# Editing a helical minibinder against a MarR family regulator

The target is a MarR family transcriptional regulator from Micrococcales, and the sequence used may cover just one domain. The site combines a helical face of leucines and arginines with nearby loops and a threonine-rich stretch. All structures and binding outcomes here come from computer prediction, with no assay behind them.

Target sequence: MPGYLPLDLTLACSRFARLAARRADVGVSSVTWRVAAAIDQHGELSISAIAALENVTRPTTTTVVQRLEELGLVRRRTDPSDSRSSLVSLTELGSERLTAWRTQVGDEVEGLLAGLDAAERATLADAVDLLDRLLAEADSAPRRIPAAAPTAAGSDEGVPARPRADDR

Starting binder, 63 residues: SNLSIEEKKELIRKARIRFKKAQEYADNVALSPDAKNPPIFEAAADILDDASYHLDITLLLYA

A model of the two together, with the target as the first chain:
Amino acid sequence: MPGYLPLDLTLACSRFARLAARRADVGVSSVTWRVAAAIDQHGELSISAIAALENVTRPTTTTVVQRLEELGLVRRRTDPSDSRSSLVSLTELGSERLTAWRTQVGDEVEGLLAGLDAAERATLADAVDLLDRLLAEADSAPRRIPAAAPTAAGSDEGVPARPRADDR
Amino acid sequence: SNLSIEEKKELIRKARIRFKKAQEYADNVALSPDAKNPPIFEAAADILDDASYHLDITLLLYA
């Protein structure tokens, strides 16, 4: 449905990523995999940092980390700067399982694409190339200040207002 | 959109309440013996994730 492309694109991408992740999500919640992905991206994180990044409470974060630890996907060590806090990192198995989960997401999406003809698939490939370019430019350029600024900047701002948009 | 300003505000308010309740429920599970039962905790985490996503979409559409 045509309308305002920036909003329509954002919404379509968010809904598509959510559908794909939910189809791959078996026995382990999307929150749990999202925490694993945050640890992967940052290398090692405290419980408090994970809670802030994912905009979830500390009790819930602790239980998610305990679940990941029970599965052998993370390990803890005492934070040398705060003896009552743990630093959490992925195990080798954790990195392998996160990669496998991402592959399973790709396999689910391949099934969704199966009904598309060659021209439709080429259109999507072009769209992916454009999105990758736009994301790369956003990372390397000074940020422009948009008129509507209450986006969930998400984890690195630590603002407790809203979680980041779900782009998975 | 065909929604009035008041209707948009009501949808956002309801989505925020749903998210708050889902977070409180997940915390209650996490602070109870049920935290050690993965099916129970994973279900609470899914409810929280669904409410969070619903709020994000609602804000994107109507904020």
């Amino acid at each position: 449905m045509p309308g305002y492309l920036p909003l329509d694109l954002t919404l379509a991408c968010s809904r598509f990523a959510r559908l794909a992740a939910r189809r791959a999500d078996v026995g382990v919640s999307s929150v749990t995999w999202r925490v694993a992905a945050a640890i992967d991206q940052h290398g090692e994180l405290s419980i408090s940092a994970i809670a802030a990044l994912e905009n979830v409470t500390r009790p819930t974060t602790t239980t998610v980390v305990q679940r990941l630890e029970e599965l052998g996907l993370v390990r803890r060590r005492t934070d040398p700067s705060d003896s009552r806090s743990s630093l959490v990192s992925l195990t080798e198995l954790g990195s392998e399982r996160l990669t496998a989960w991402r592959t399973q997401v790709g396999d689910e999406v391949e099934g969704l694409l199966a009904g598309l003809d060659a021209a439709e698939r080429a259109t999507l490939a072009d769209a992916v190339d454009l999105l990758d370019r736009l994301l790369a430019e956003a990372d390397s350029a000074p940020r422009r200040i948009p008129a509507a600024a209450p986006t969930a900047a998400g984890s690195d701002e630590g603002v407790p207002a809203r979680p980041r948009a779900d782009d998975r | 959109s065909n929604l009035s300003i008041e209707e948009k505000k009501e949808l956002i308010r309801k989505a925020r309440i749903r998210f708050k309740k889902a977070q409180e429920y997940a915390d209650n599970v996490a602070l109870s013996p049920d935290a050690k039962n993965p099916p129970i905790f994973e279900a609470a985490a899914d409810i929280l994730d669904d409410a969070s996503y619903h709020l994000d979409i609602t804000l994107l559409l109507y904020a």

The binder's first helix meets target T57, P59 and T60, while its second runs from target R67 past V31 and R18 to L11. Each design is built on and compared with the baseline, meaning the best binder so far.

## Design 1: Y53S

From what the model says, Y53S likely weakens binding a great deal. Binder Y53, on the second helix, lies against target R18, and with serine there is no reliable pose. An aromatic ring offers arginine a broad surface that serine probably cannot replace. The baseline keeps Y53.

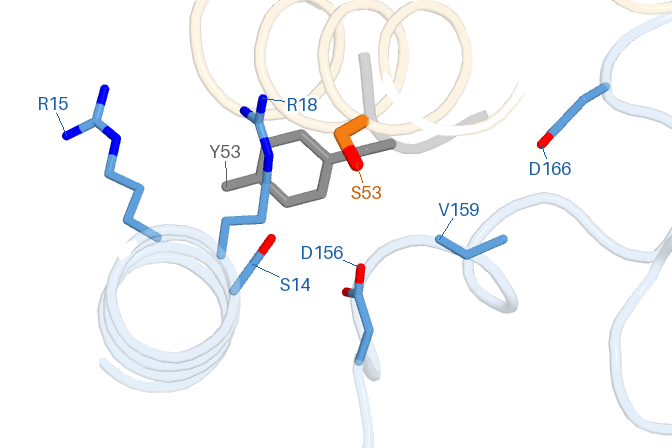
Y53S near target S14, R15 and R18, with the old side chain in gray, the new one in orange and target residues in blue. Dashes in these pictures mark polar contacts in a single prediction; the text follows the consensus of the predictions, so the two can differ.

## Design 2: Y53N

Once Y53N is adopted, the binder is predicted to hold the target more loosely. Again the model cannot place it confidently. Asparagine's small, polar amide seems a poor substitute for a ring against target R18, and the edit is dropped.

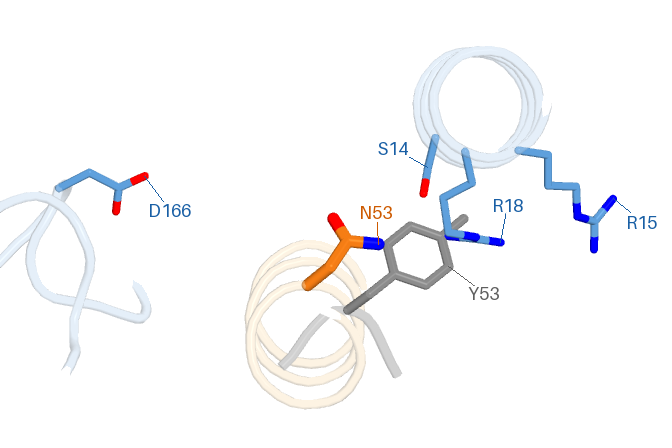
Y53N beside target S14, R15 and R18.

## Design 3: Y53D

Carrying Y53D, the modelled complex appears less stable than the baseline. Aspartate could in principle pair with target R18, but no dependable pose emerges. Opposite charge apparently does not make up for lost packing, so tyrosine stays.

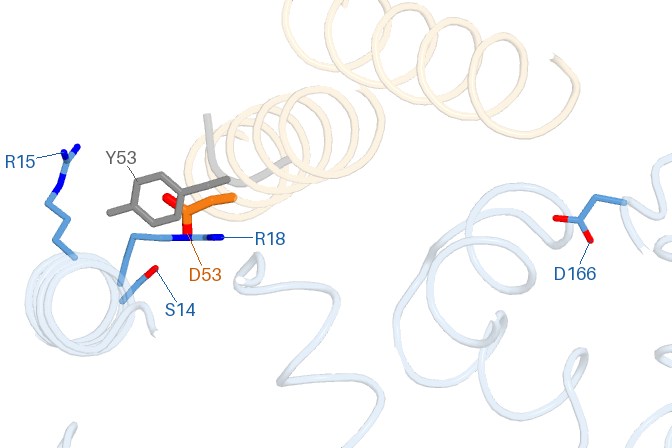
Y53D with target S14, R15 and R18.

## Design 4: S52Q

For S52Q, the predicted effect on binding is favorable. Binder S52, on the second helix, has no consistent contact with the target. Glutamine hydrogen-bonds to target R34 and to the backbone of E54 and N55. Its longer side chain, tipped with both donor and acceptor, plausibly spans a gap that serine cannot. S52Q joins the baseline.

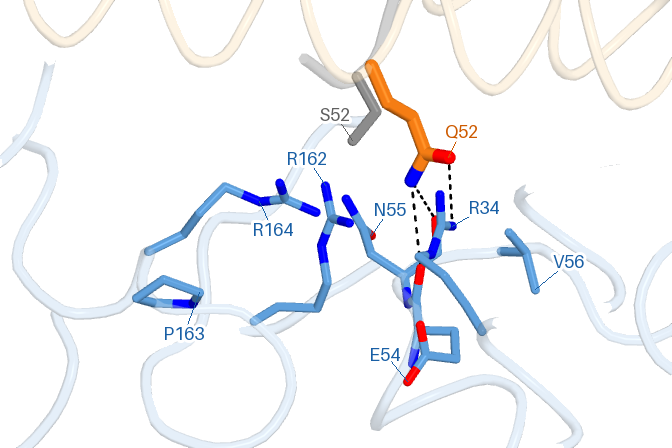
S52Q near target R34, E54, N55 and V56.

## Design 5: Q52Y

Basically, Q52Y pushes predicted binding sharply downward. Glutamine's hydrogen bonds to target R34, E54 and N55 give way to an uncertain pose. A stiff, bulky ring probably cannot reproduce the amide's geometry, so Q52 is retained.

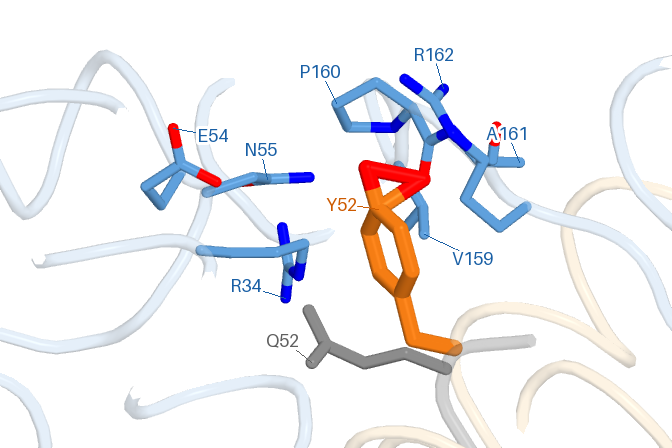
Q52Y beside target R34, E54 and N55.

## Design 6: A26L/D49E

The model suggests that A26L/D49E greatly diminishes binding. On the first helix, binder L26 packs against target T60, which alanine only grazes. On the second, D49 forms salt bridges with target R18, R22 and R34, whereas E49 keeps only R34 while resting on S30 and V31. The pose moves, and binder Q52 loses its bond to the target E54 backbone. Either the leucine's bulk or the acid's extra length could be responsible, and neither edit is kept.

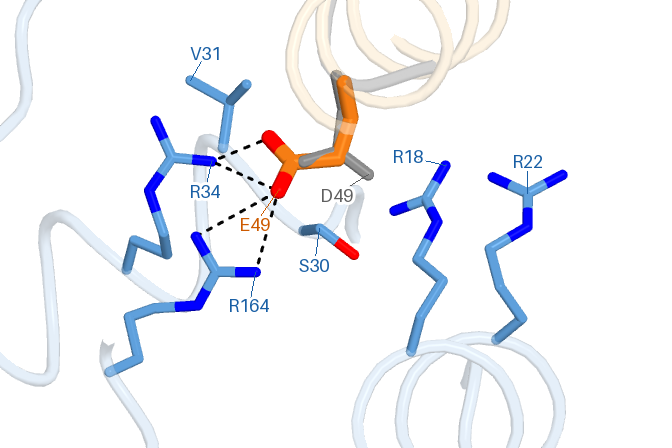
D49E among target R18, R22, S30, V31 and R34.

## Design 7: F19Y/D46N

With F19Y/D46N in place, the binder is expected to bind about as before. Binder F19, on the first helix, touches S155 in the target's tail, while Y19 hydrogen-bonds to the target N55 backbone. On the second helix, N46 still contacts target S29, giving up the salt bridge to R22 but also escaping the like charge of D25. Gains and losses may cancel. The baseline is unchanged.

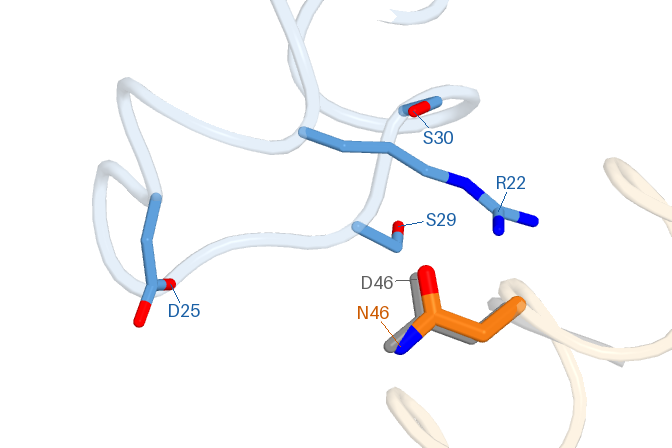
D46N near target R22, D25 and S29.

## Design 8: F41H

Carrying F41H, the complex looks far less stable in the prediction. Binder F41, early in the second helix, covers target T60, T63 and V64, and histidine leaves the binder without a trustworthy pose. That patch of methyl groups probably suits a nonpolar ring better than a smaller, polar one. F41 stays.

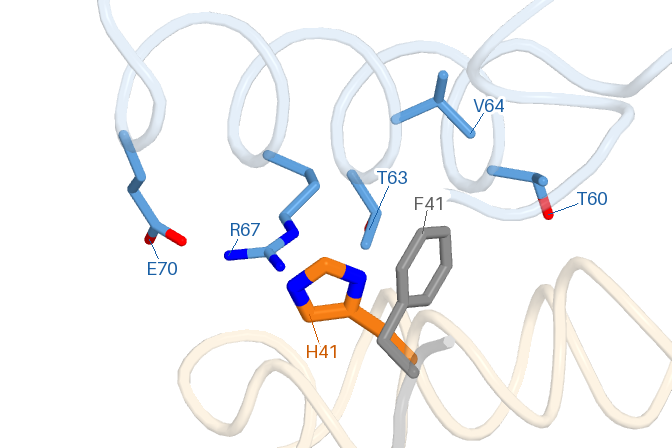
F41H facing target T60, T63, V64 and R67.

## Design 9: K20R/L48W

The computed verdict on K20R/L48W is unfavorable. Binder K20, on the first helix, only brushes target A153, and arginine finds no steady partner. L48, on the second, lightly touches target V56 and T60, while tryptophan packs against V31 and V56. However, the pose shifts and binder Q52 loses its bond to the target E54 backbone. The large ring may be displacing the helix, though the pair does not isolate it. Both edits are discarded.

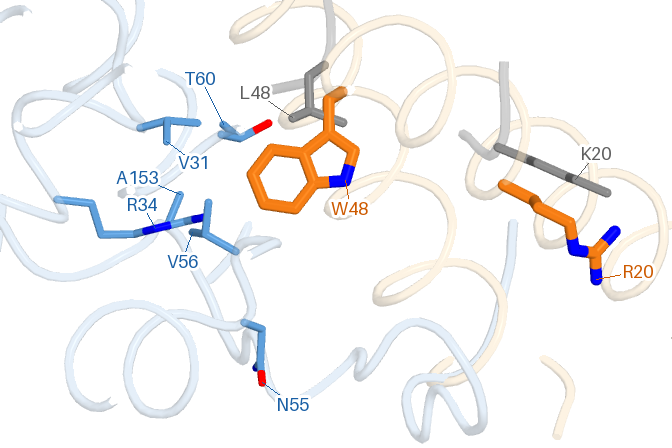
L48W and K20R, with target V31, V56, T60 and A153.

## Design 10: Y53F

In effect, Y53F leaves predicted binding about where it is. Phenylalanine keeps tyrosine's packing on target S14 and R18 and adds R15, with a shift in pose. Alongside the serine, asparagine and aspartate results, this suggests that the ring matters and the hydroxyl is dispensable. With no clear gain, Y53 remains.

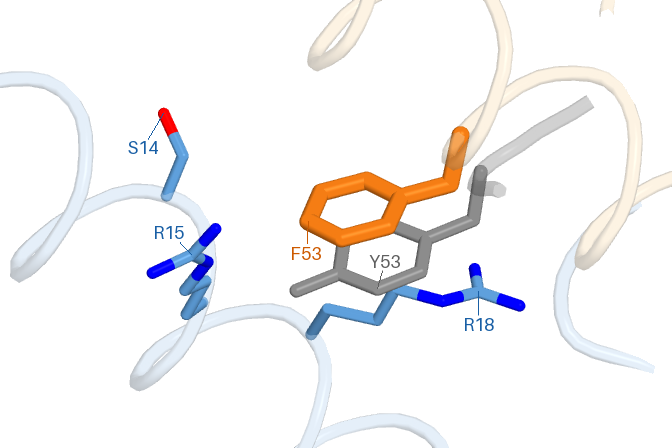
Y53F against target S14, R15 and R18.

## Design 11: P38G

According to the model, P38G likely enhances binding. Binder P38, near the start of the second helix, rests on target R67, which glycine hardly reaches. As the pose adjusts, binder E42 packs against R67, and binder A30 trades contact with target P59 for a backbone hydrogen bond to T63. The local contact does not explain the gain, but a more flexible backbone may let the helices settle differently. P38G is carried forward.

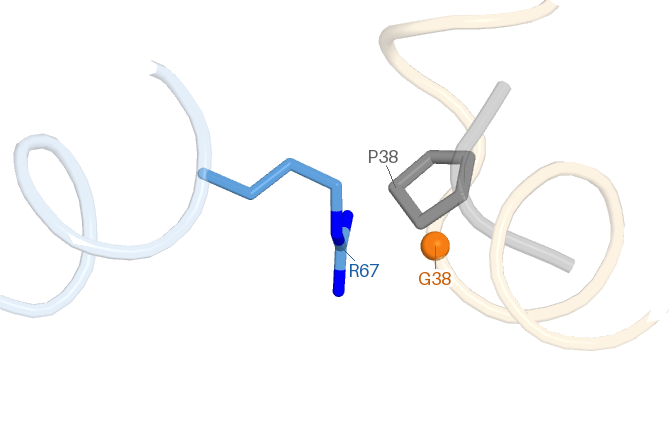
P38G next to target R67.

## Design 12: Y53F

When Y53F is made on the G38 baseline, the binder is predicted to hold on about as tightly as before. The ring again contacts target S14, R15 and R18. Binder E42 and A45 pick up packing on target S29 and V31, respectively, without clear benefit. The two aromatics look interchangeable, and tyrosine stays.

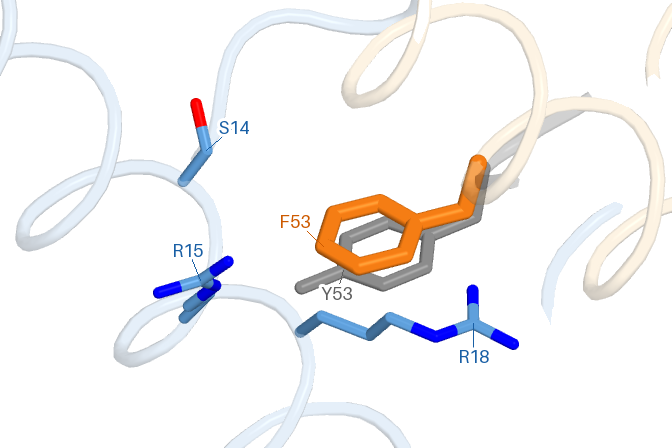
Y53F alongside target S14, R15 and R18.

## Design 13: F41Y/D50E

With F41Y/D50E, the modelled complex appears much less stable than the baseline. Binder Y41 hydrogen-bonds to target T32 and keeps T63, V64 and R67, but leaves T60. Further along the helix, E50 retains aspartate's salt bridge to target R18 and loses R22. The hydrogen bonds from binder E42 to target T32 and from binder A30 to target T63 also disappear. The new hydroxyl may compete with E42, but the longer acid could be at fault too. Neither edit is adopted.

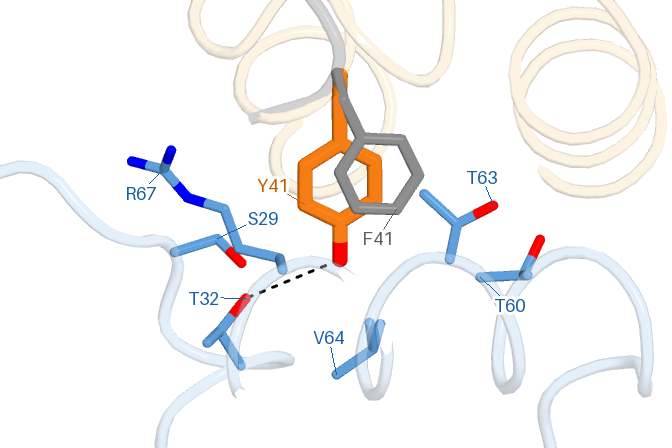
F41Y among target T32, T60, T63, V64 and R67.

## Design 14: L61R

For L61R, the prediction shows essentially no effect on binding. Binder L61, near the C-terminus, makes only slight contact with target L11. Arginine packs on L11 but brings its positive charge near target R15, so the two effects may offset each other. L61 is kept.

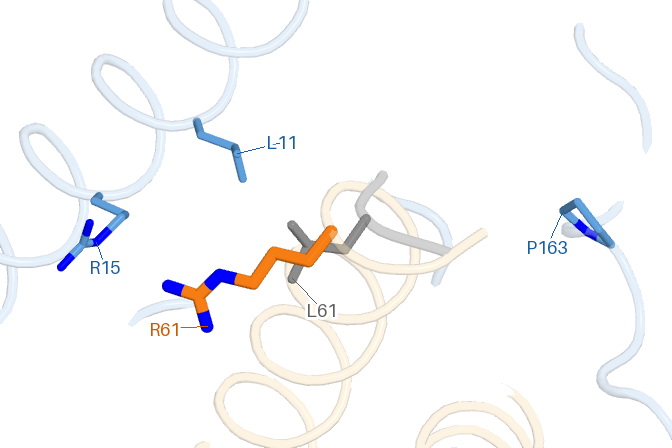
L61R near target L11 and R15.

## Design 15: D27E/D49S

Put simply, D27E/D49S drives computed binding a long way down. Binder D27, on the first helix, hydrogen-bonds to target T57 and T60, whereas E27 merely touches P59. S49 bonds to the target V31 backbone but gives up the salt bridges to R18 and R34, and the pose shifts. Both short acids seem well matched to their partners, although their separate contributions are unknown. The baseline keeps both.

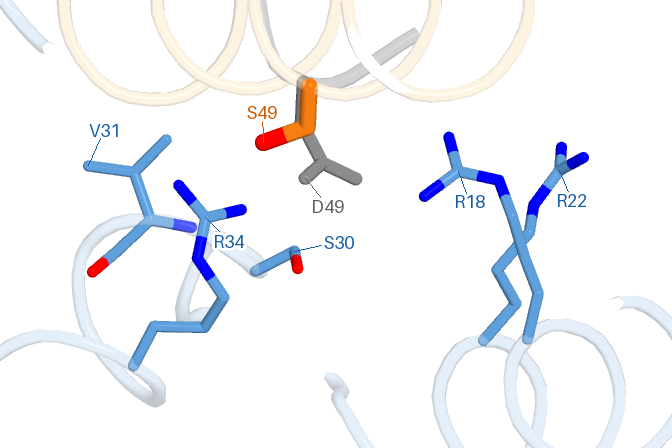
D49S near target R18, V31 and R34.

## Design 16: V29I/A45L

Going by the model, V29I/A45L likely strengthens binding. Binder position 29, on the first helix, has no steady target contact with either side chain. On the second helix, A45 only skims target S29 and V31, while leucine packs against both and reaches V64. The pose shifts, adding a hydrogen bond from the binder D27 backbone to target T60, though binder E42 and D46 lose some packing. Leucine filling space between the valines is the likelier explanation, but an indirect effect of I29 cannot be excluded. Both edits enter the baseline.

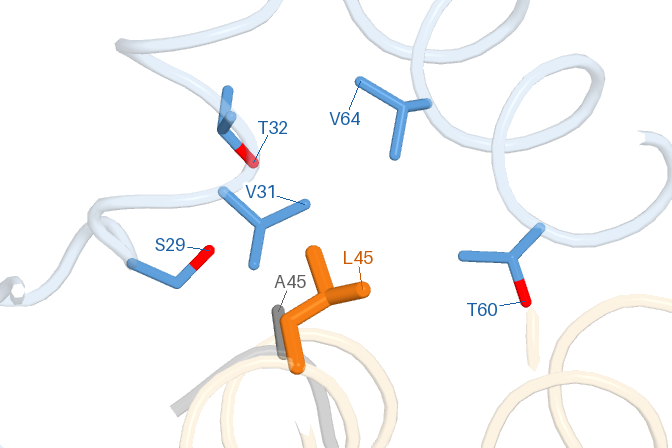
A45L among target S29, V31 and V64.

## Design 17: F41D

Once F41D is introduced, the binder is predicted to bind far more loosely. Aspartate forms a salt bridge with target R67 but abandons the ring's packing on T63 and V64. Backbone hydrogen bonds linking binder D27 and A30 to target T60 and T63 vanish too. As with histidine, losing nonpolar surface appears costly, so F41 stays.

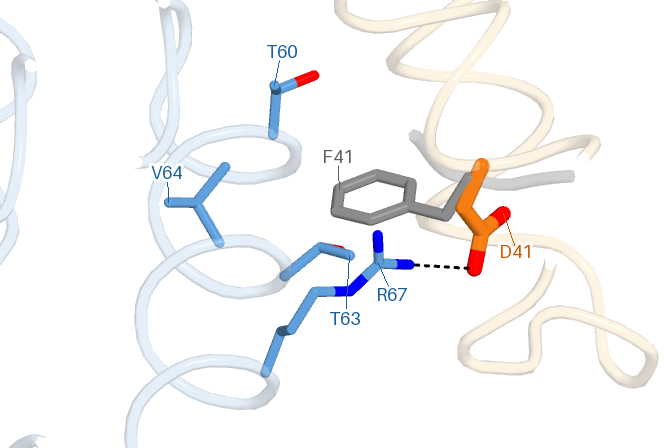
F41D facing target T63, V64 and R67.

## The final binder: V29I/P38G/A45L/S52Q

The best overall is design 16, which has a confidently modelled interface and is predicted to bind far better than the starting binder.

Final sequence: SNLSIEEKKELIRKARIRFKKAQEYADNIALSPDAKNGPIFEAALDILDDAQYHLDITLLLYA

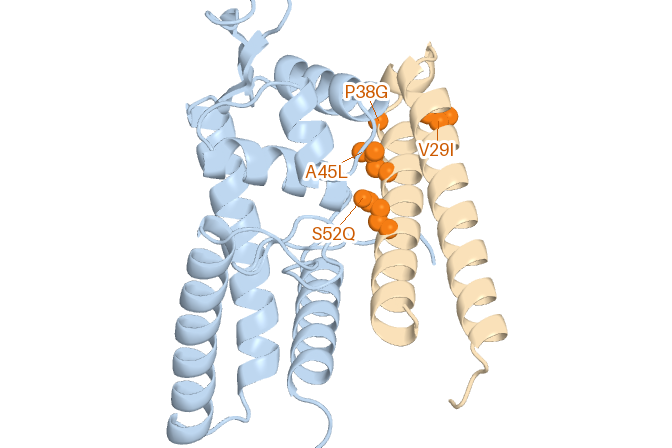
The whole final complex, with the target in pale blue, the binder in pale orange and side chains that differ from the start as orange spheres.

## What this target wants from a binder

The predictions favor phenylalanine at binder position 41 over target T63 and V64, and tyrosine or phenylalanine at 53 against target R18. They also favor glutamine at 52, reaching target R34 and the E54 and N55 backbone, and glycine over proline at 38. Leucine at 45 appears to suit target V31 and V64, though it is tested only with I29.

The best model also uses binder D27 against target T57 and T60, D49 against R18 and R34, and D50 against R18. Changes to these aspartates fare badly, but always alongside another edit. Binder E42 bonds to target S29, T32 and R67, while binder I57 and L60 cover the L11 end of the site; these three positions are untested.

The predictions argue against small polar or acidic replacements for the rings at 41 and 53, even with an arginine nearby, and against tyrosine at 52. Extra bulk at 26 or 48 is also suspect, on the weaker evidence of paired edits.